# Fitting a small binder to a helical patch on a bacterial protein

The surface this binder covers is mostly helical, with alanines, leucines and phenylalanines set among charged and polar side chains. It belongs to a bacterial protein containing a putative pyridoxamine 5'-phosphate oxidase domain.

Target sequence: MGFRDFDQAEIEATLARERVVRIAFSGAGEQYLVPVFFAWHEGALWGLTTPGRKTQLAKANPAVAFQVDSSATTGPWEWSSVTGEGTFEFIEDPAAVGAFAPLLQARLADAPEWAQKALFERFARLGRVPFRITPTALFGRAHEQE

The starting binder has 94 residues and meets the target with its second and third helices.

Starting sequence: GEEEVRRVAAEIKKLLEEANAVLEKGDNPKQKRFMRVGLGTFDDNPAAQEVVLEFLLNYFPIQEVPEEAKEILAKIRAKYEEFLAALKALAEEQ

A model of the two together, with the target as the first chain:
């Protein structure tokens, strides 16, 4: 049984476990796909990124596609993948930012020193953009050995 | 101005070194790593200092640290308020 579709519980388990999401931004004939750190929380993908091309595209067109998978851990032959569509939202409310900050801390606590340092330096140089993606569609699939 | 920001940052750095010394005596590798990276990043400029302090004060699980470290972190939080005020004042001068 090579391919298998996920139910909702398996989709949410994958989103809760993984820490990197690939987000596809688009607009005016452009497409831009980047990996971003995130946490699954209250039915949405929450994260902290930097200003740049992705945020310029999101301001013009908040509709995004995204993908999360396990292949960096499990290899190319057995893996779990969640794809989705949603709305990219800039979080400007301090109360909302404060509510999810501990989840980001929990995800960052395991990062090696070089990764934490790189994030601090990047955020200091470029700034910080809290965001939330509320899914409008989610689809999960696995490639497994029986 | 800039001198006030720098003076408050220097005071905070001394407190960060004190907190790190307390945490280095303990056996929580995540806390040690987080503080070590923060200290190593702290010196460069006010933006880096602000990021380090935001992450330390908002993302660091204070409730899980030794009591002596909690007292030092509370002092850092108070000085952070002075630091933010100094940054605001500097921005208004420009």
């Amino acid at each position: 049984m090579g391919f298998r579709d996920f139910d909702q519980a398996e989709i949410e388990a994958t989103l809760a476990r993984e820490r990197v999401v690939r987000i596809a931004f688009s607009g005016a004939g452009e497409q831009y796909l980047v990996p971003v750190f995130f946490a699954w929380h209250e039915g949405a993908l929450w994260g902290l990124t930097t200003p740049g091309r992705k945020t310029q595209l999101a301001k013009a067109n908040p509709a995004v596609a995204f993908q999360v998978d396990s292949s960096a851990t499990t290899g190319p032959w057995e893996w779990s993948s969640v794809t989705g569509e949603g709305t990219f939202e800039f979080i400007e409310d301090p109360a909302a930012v404060g509510a999810f900050a501990p989840l980001l801390q929990a995800r960052l606590a395991d990062a090696p020193e070089w990764a934490q340092k790189a994030l601090f330096e990047r955020f200091a140089r470029l700034g910080r953009v809290p965001f939330r993606i509320t899914p409008t569609a989610l689809f999960g699939r696995a490639h497994e050995q029986e | 101005g800039e001198e006030e920001v720098r003076r408050v940052a220097a005071e905070i750095k001394k407190l960060l070194e004190e907190a790190n010394a307390v945490l280095e005596k303990g056996d929580n590798p995540k806390q040690k790593r987080f503080m070590r990276v923060g200290l190593g990043t702290f010196d460069d400029n006010p933006a880096a200092q602000e990021v380090v302090l935001e992450f330390l004060l908002n993302y660091f699980p204070i409730q899980e640290v030794p009591e002596e470290a909690k007292e030092i972190l509370a002092k850092i939080r108070a000085k952070y308020e002075e630091f933010l005020a100094a940054l605001k004042a500097l921005a208004e001068e420009q």

All structures and outcomes here are predictions, not measurements, and real binding may differ. Each variant changes the binder and is compared with the baseline, the best design so far.

## 1. Positions 36 and 51

Tyrosines go in place of Arg36, which forms a salt bridge with target Glu113, and Val51, which rests against target Phe120, Phe123 and Ala124. The modelled interaction gets weaker, and the binder's placement becomes uncertain. Lost charge pairing or crowding could be responsible.

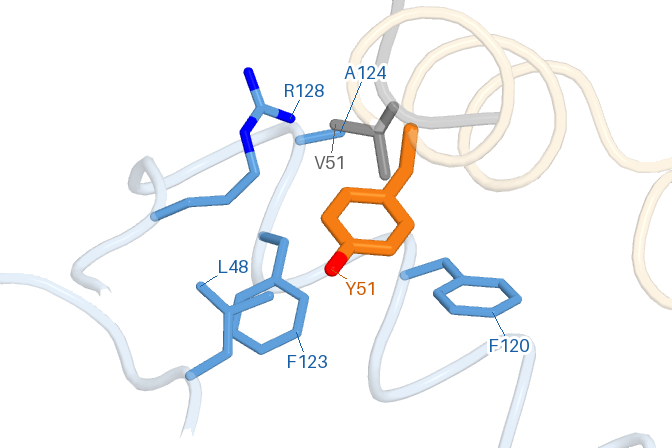
Tyrosine in place of Val51 near target Phe120, Phe123 and Ala124, with the old side chain gray, the new one orange and target residues blue. Dashes in these pictures mark polar contacts in a single prediction; the text follows the consensus of the predictions, so the two can differ.

## 2. Positions 59 and 89

Tryptophan comes in place of Tyr59, which touches target Ala101 and Gln105, and glutamate in place of Ala89, which has no lasting target contact. Computed binding goes up sharply, making this the baseline.

Trp59 lies against target Gln105, Ala106 and Ala109, while Glu89 stays clear. Binder Phe34 also gains target Ala109 and Gln116. The binder may have settled into a better fit, but neither change can be credited alone.

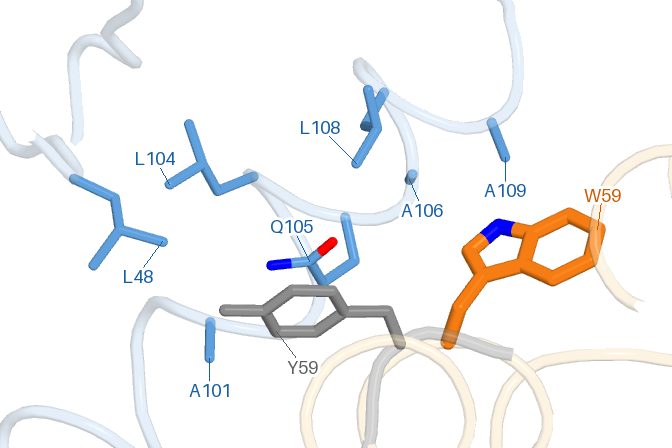
Tryptophan in place of Tyr59, with target Ala101, Gln105, Ala106 and Ala109.

## 3. Positions 37 and 59

This variant has glycine in place of Val37, which meets target Glu113, Gln116, Lys117 and Phe120, and tyrosine in place of Trp59, beside target Gln105, Ala106 and Ala109. The pair is predicted to destabilize the complex greatly, leaving no reliable placement. Glycine is a plausible cause, since it removes a side chain and tends to loosen helices.

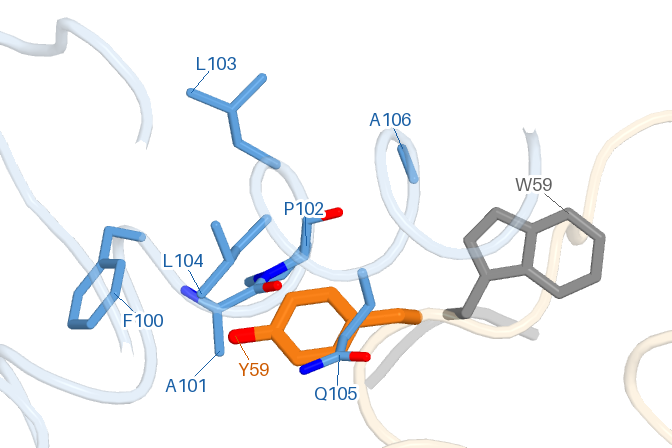
Tyrosine in place of Trp59, overlaid on the earlier pose near target Ala101, Gln105 and Ala106.

## 4. Position 34

Methionine goes in place of Phe34, whose ring touches target Leu108, Ala109, Gln116 and Phe120. Computed binding drops steeply, and the docking is unclear. Methionine is also hydrophobic, so the site probably needs the ring's broad, rigid shape.

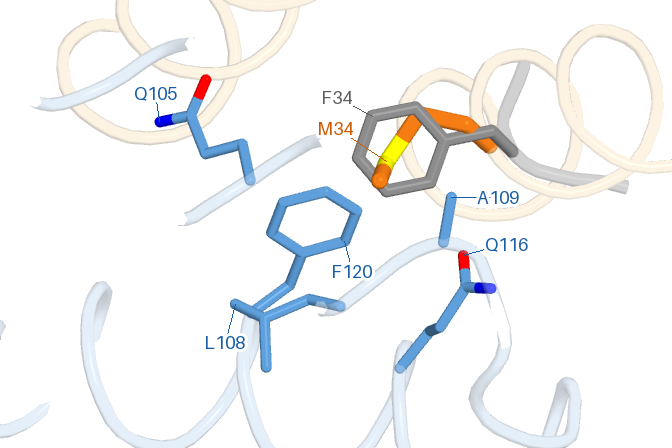
Methionine in place of Phe34, with target Leu108, Ala109, Gln116 and Phe120.

## 5. Positions 43 and 62

Glutamate comes in place of Asp43, a loop residue with no steady target partner, and threonine in place of Ile62, which touches target Pro102. The modelled interaction gets stronger, and both changes enter the baseline. Glu43 finds no partner and Thr62 only grazes the proline, so contacts do not explain the gain.

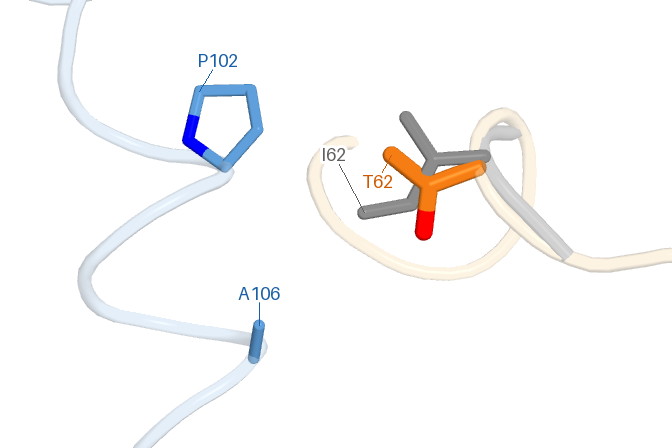
Threonine in place of Ile62, with target Pro102 and Ala106.

## 6. Positions 30 and 54

Asparagine goes in place of Lys30, which pairs with target Asp110 and touches Ala109, and lysine in place of Glu54, which pairs with target Arg128. Computed binding falls a long way, with no dependable arrangement. Both salt bridges lose their matching charge, and Lys54 would probably repel the arginine.

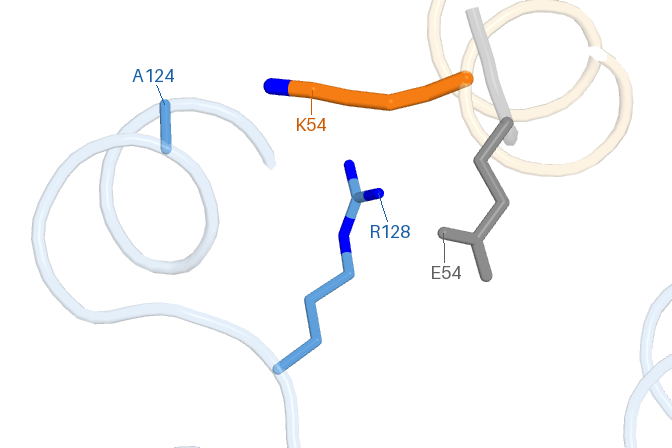
Lysine in place of Glu54, with target Ala124 and Arg128.

## 7. Position 59

Here tyrosine goes in place of Trp59, which lies along target Gln105, Ala106 and Ala109. The change is predicted to stabilize the complex and is carried forward.

Tyr59 touches the same residues, so contacts do not account for the difference. Tryptophan is evidently unnecessary in this background, which points to Gly37 as the problem in variant 3.

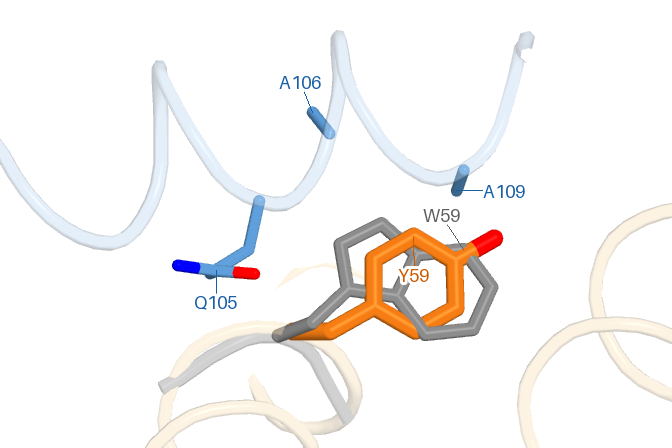
Tyrosine in place of Trp59, with target Gln105, Ala106 and Ala109.

## 8. Positions 33 and 59

Phenylalanine comes in place of Arg33, which hydrogen-bonds to the target backbone at Ala109 and Ala111. Isoleucine comes in place of Tyr59, next to target Gln105, Ala106 and Ala109. The modelled interaction gets much weaker and the pose becomes doubtful. Phenylalanine's ring cannot donate those hydrogen bonds, and isoleucine may cover less surface.

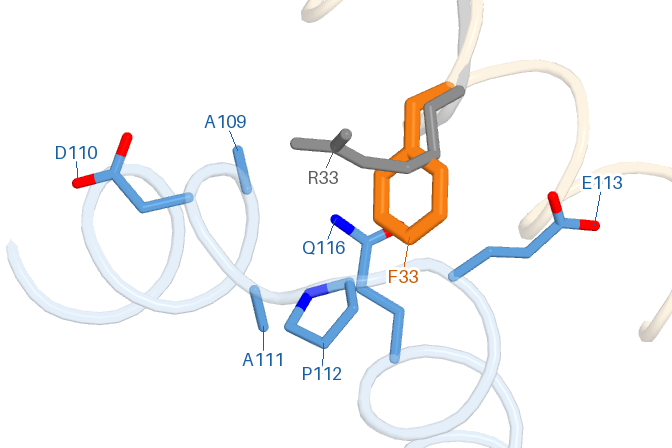
Phenylalanine in place of Arg33, overlaid on the earlier pose near target Ala109, Ala111 and Glu113.

## 9. Positions 47 and 59

The changes are methionine in place of Ala47, which brushes target Ala124, and histidine in place of Tyr59, against target Gln105, Ala106 and Ala109. Computed binding goes down heavily, and no convincing complex emerges. Methionine may crowd the edge, or histidine may be too small and polar.

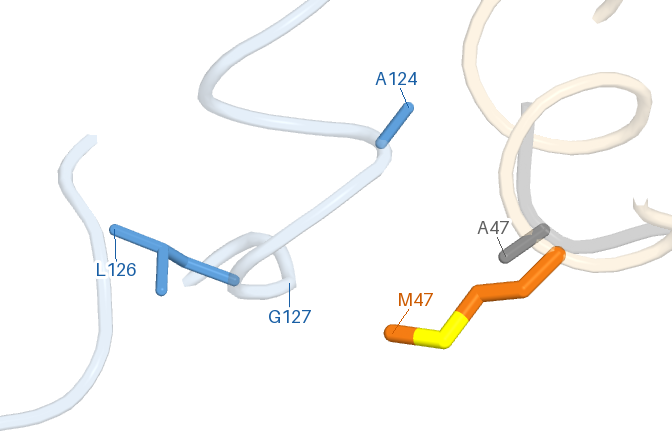
Methionine in place of Ala47, overlaid on the earlier pose near target Ala124, Leu126 and Gly127.

## 10. Position 44

Glutamate goes in place of Asp44, a loop residue without consistent target contact. Computed binding holds about level, and the baseline stands. The longer side chain forms a salt bridge with target Lys117, but such a pair may add little when water competes for both charges.

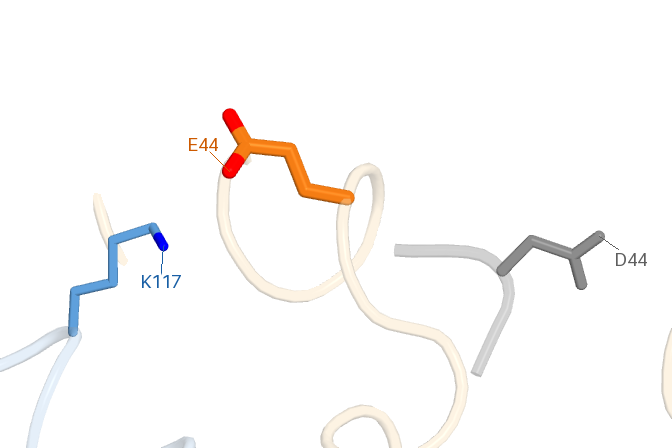
Glutamate in place of Asp44 beside target Lys117, with the old binder overlaid on the new pose.

## 11. Positions 34 and 55

Proline comes in place of Phe34, which meets target Leu108, Ala109, Gln116 and Phe120. Valine comes in place of Phe55, which meets target Leu48, Gln105, Leu108, Phe120 and Phe123. Together they are predicted to destabilize the complex severely, and its geometry is unresolved. Both rings leave the hydrophobic center, and proline may also distort the helix.

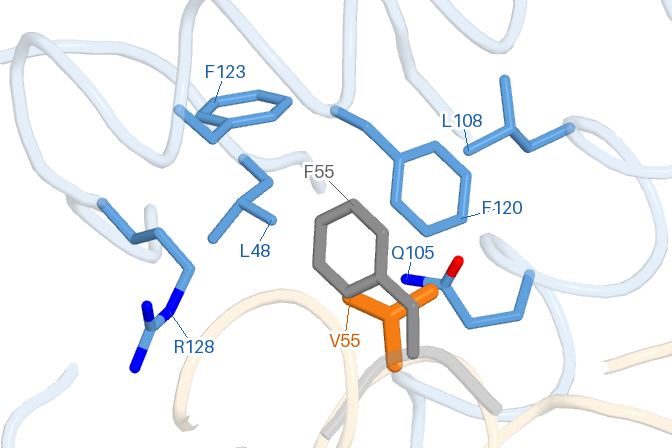
Valine in place of Phe55, overlaid on the earlier pose near target Leu48, Leu108, Phe120 and Phe123.

## 12. Position 54

Arginine goes in place of Glu54, a salt-bridge partner of target Arg128. The modelled interaction gets far weaker, with no trustworthy docking. Like lysine earlier, arginine probably turns attraction into repulsion.

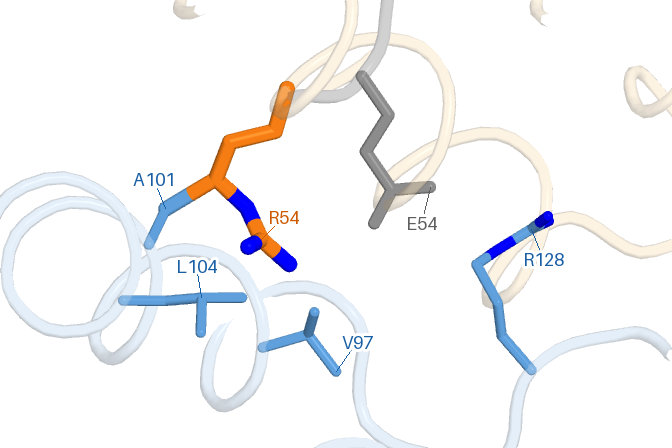
Arginine in place of Glu54, with target Ala101, Leu104 and Arg128.

## 13. Position 55

This variant puts arginine in place of Phe55, among target Leu48, Gln105, Leu108, Phe120 and Phe123. Computed binding plunges, and the binder's position is uncertain. Burying a charge among mostly nonpolar neighbors is likely costly.

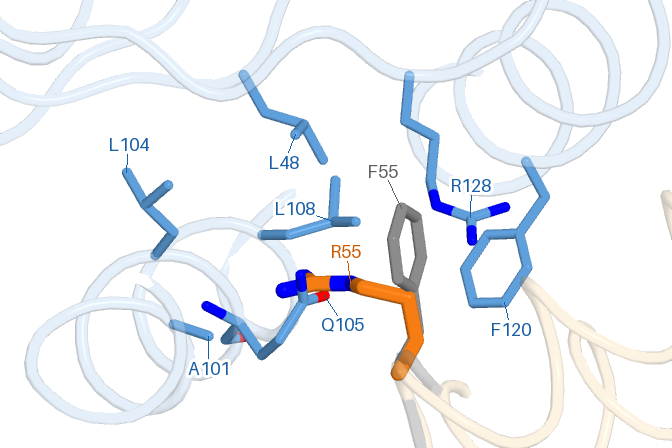
Arginine in place of Phe55, overlaid on the earlier pose near target Leu48, Leu108 and Phe120.

## 14. Positions 33 and 50

Leucine goes in place of Arg33, which bonds to the target backbone at Ala109 and Ala111, and phenylalanine in place of Glu50, which pairs with target Arg128. The modelled interaction weakens greatly, leaving the placement in doubt. Neither nonpolar side chain can reproduce those polar links, and either loss could matter.

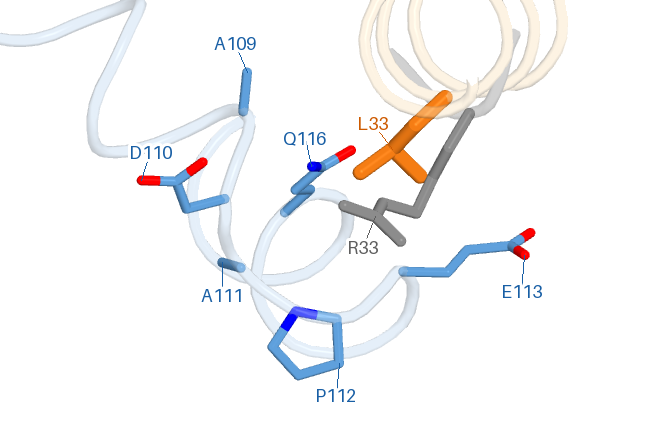
Leucine in place of Arg33, overlaid on the earlier pose near target Ala109, Ala111 and Glu113.

## 15. Positions 34 and 48

Glutamine comes in place of Phe34, against target Leu108, Ala109, Gln116 and Phe120, and tyrosine in place of binder Ala48, just within reach of target Ala124. Computed binding goes down markedly.

Gln34 keeps target Ala109 and hydrogen-bonds to Gln116, but loses Leu108 and Phe120. Tyr48 reaches target Glu121 and Ala124. These additions apparently cannot offset lost hydrophobic packing, though tyrosine's own effect is unknown.

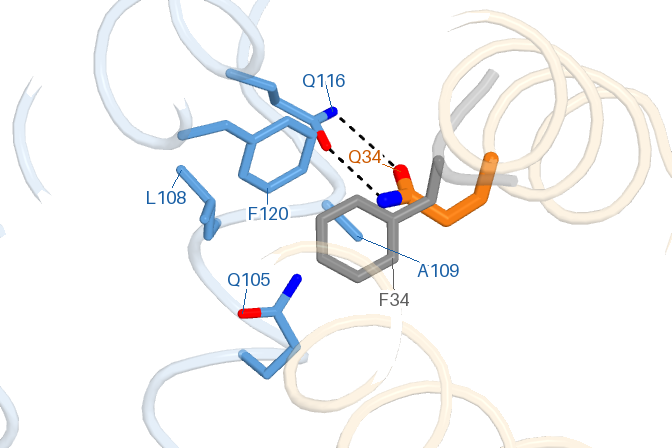
Glutamine in place of Phe34, with target Leu108, Ala109, Gln116 and Phe120.

## 16. Position 52

Isoleucine goes in place of Val52, which touches target Phe120. The modelled interaction is essentially unchanged, so valine stays. Ile52 meets the same ring, suggesting that its extra carbon is tolerated but adds little.

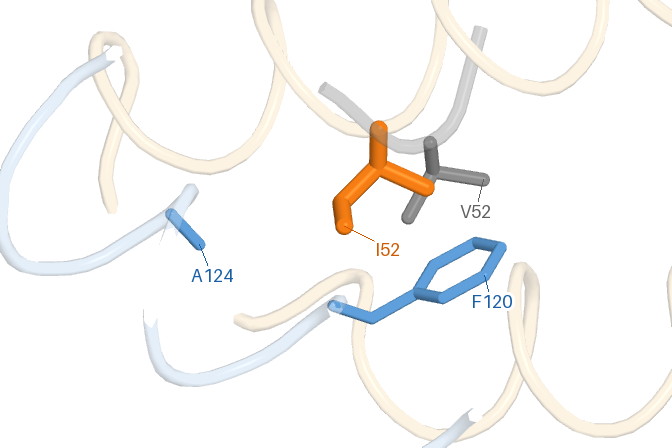
Isoleucine in place of Val52, with target Phe120 and Ala124.

## 17. Positions 34 and 54

Valine comes in place of Phe34, which spans target Leu108, Ala109, Gln116 and Phe120, and aspartate in place of Glu54, paired with target Arg128. The combination is predicted to destabilize the complex substantially.

Asp54 preserves the salt bridge, but Val34 reaches only target Ala109, and binder Phe55 loses target Leu48 and Phe123. The missing ring is the likelier cause, consistent with the other variants at position 34.

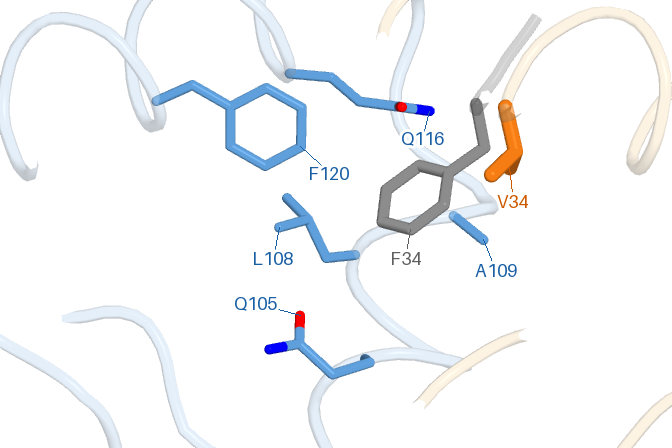
Valine in place of Phe34, with target Leu108, Ala109, Gln116 and Phe120.

## 18. Position 51

Tyrosine goes in place of Val51, which sits against target Phe120, Phe123, Ala124 and Arg128. Computed binding is much lower.

Tyr51 gains target Gly127 but loses Phe120, and binder Glu50 loses its salt bridge to target Arg128. The ring seems too bulky here, which may also help explain variant 1.

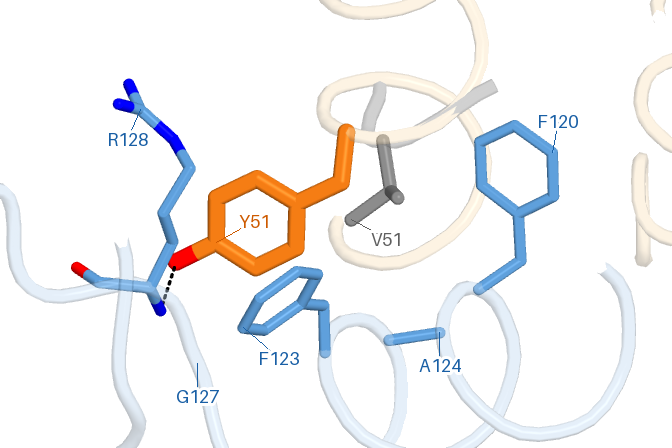
Tyrosine in place of Val51, with target Phe120, Phe123, Ala124, Gly127 and Arg128.

## 19. Positions 50 and 55

Arginine comes in place of Glu50, a partner of target Arg128, and tyrosine in place of Phe55, surrounded by target Leu48, Gln105, Leu108, Phe120 and Phe123. The modelled interaction gets far weaker, with no clear binding arrangement. Charge repulsion, a buried hydroxyl or both could be responsible.

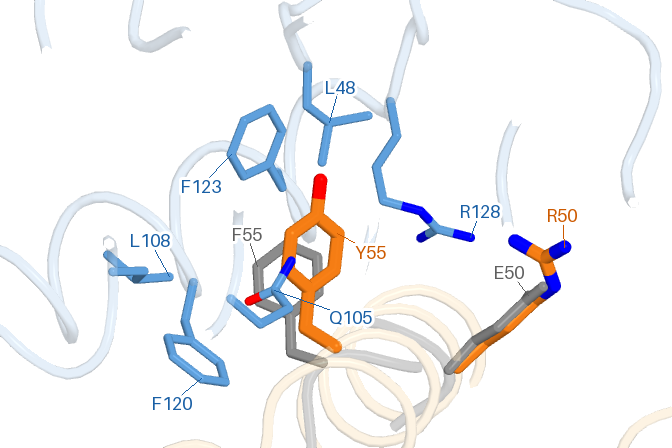
Arginine in place of Glu50 and tyrosine in place of Phe55, overlaid on the earlier pose near target Leu108, Phe120 and Arg128.

## What the predictions favor

The best design is variant 7, with a confidently modelled interface and much higher computed binding than the start.

Final sequence: GEEEVRRVAAEIKKLLEEANAVLEKGDNPKQKRFMRVGLGTFEDNPAAQEVVLEFLLNYFPTQEVPEEAKEILAKIRAKYEEFLAALKELAEEQ

It carries Glu43, Thr62 and Glu89, with Tyr59 restored. None of the three new residues makes substantial target contact, so the reason for the predicted gain remains unclear.

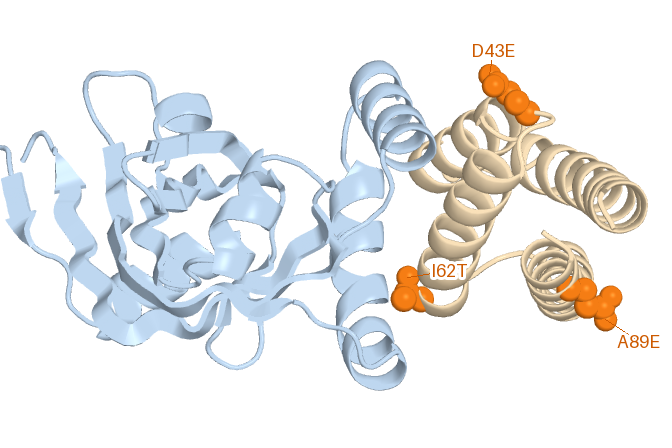
The final complex, with the target pale blue, the binder pale orange and side chains that differ from the start as orange spheres.

The predictions favor a hydrophobic center, with binder Phe34 and Phe55 against target Leu108 and Phe120, and compact valines at 37, 51 and 52 alongside. Position 52 also accepts isoleucine. At 59, tyrosine suits target Gln105, Ala106 and Ala109 better than tryptophan does.

Around that center, the preferred design matches charges: binder Lys30 with target Asp110, Arg36 with target Glu113, and Glu50 and Glu54 with target Arg128. Binder Arg33 supplies hydrogen bonds to the target backbone. Of these, only position 54 is tested alone, so the others are less certain.

The predictions argue against losing the ring at 34, burying a charge at 55, adding a bulky ring at 51 or facing target Arg128 with another positive charge.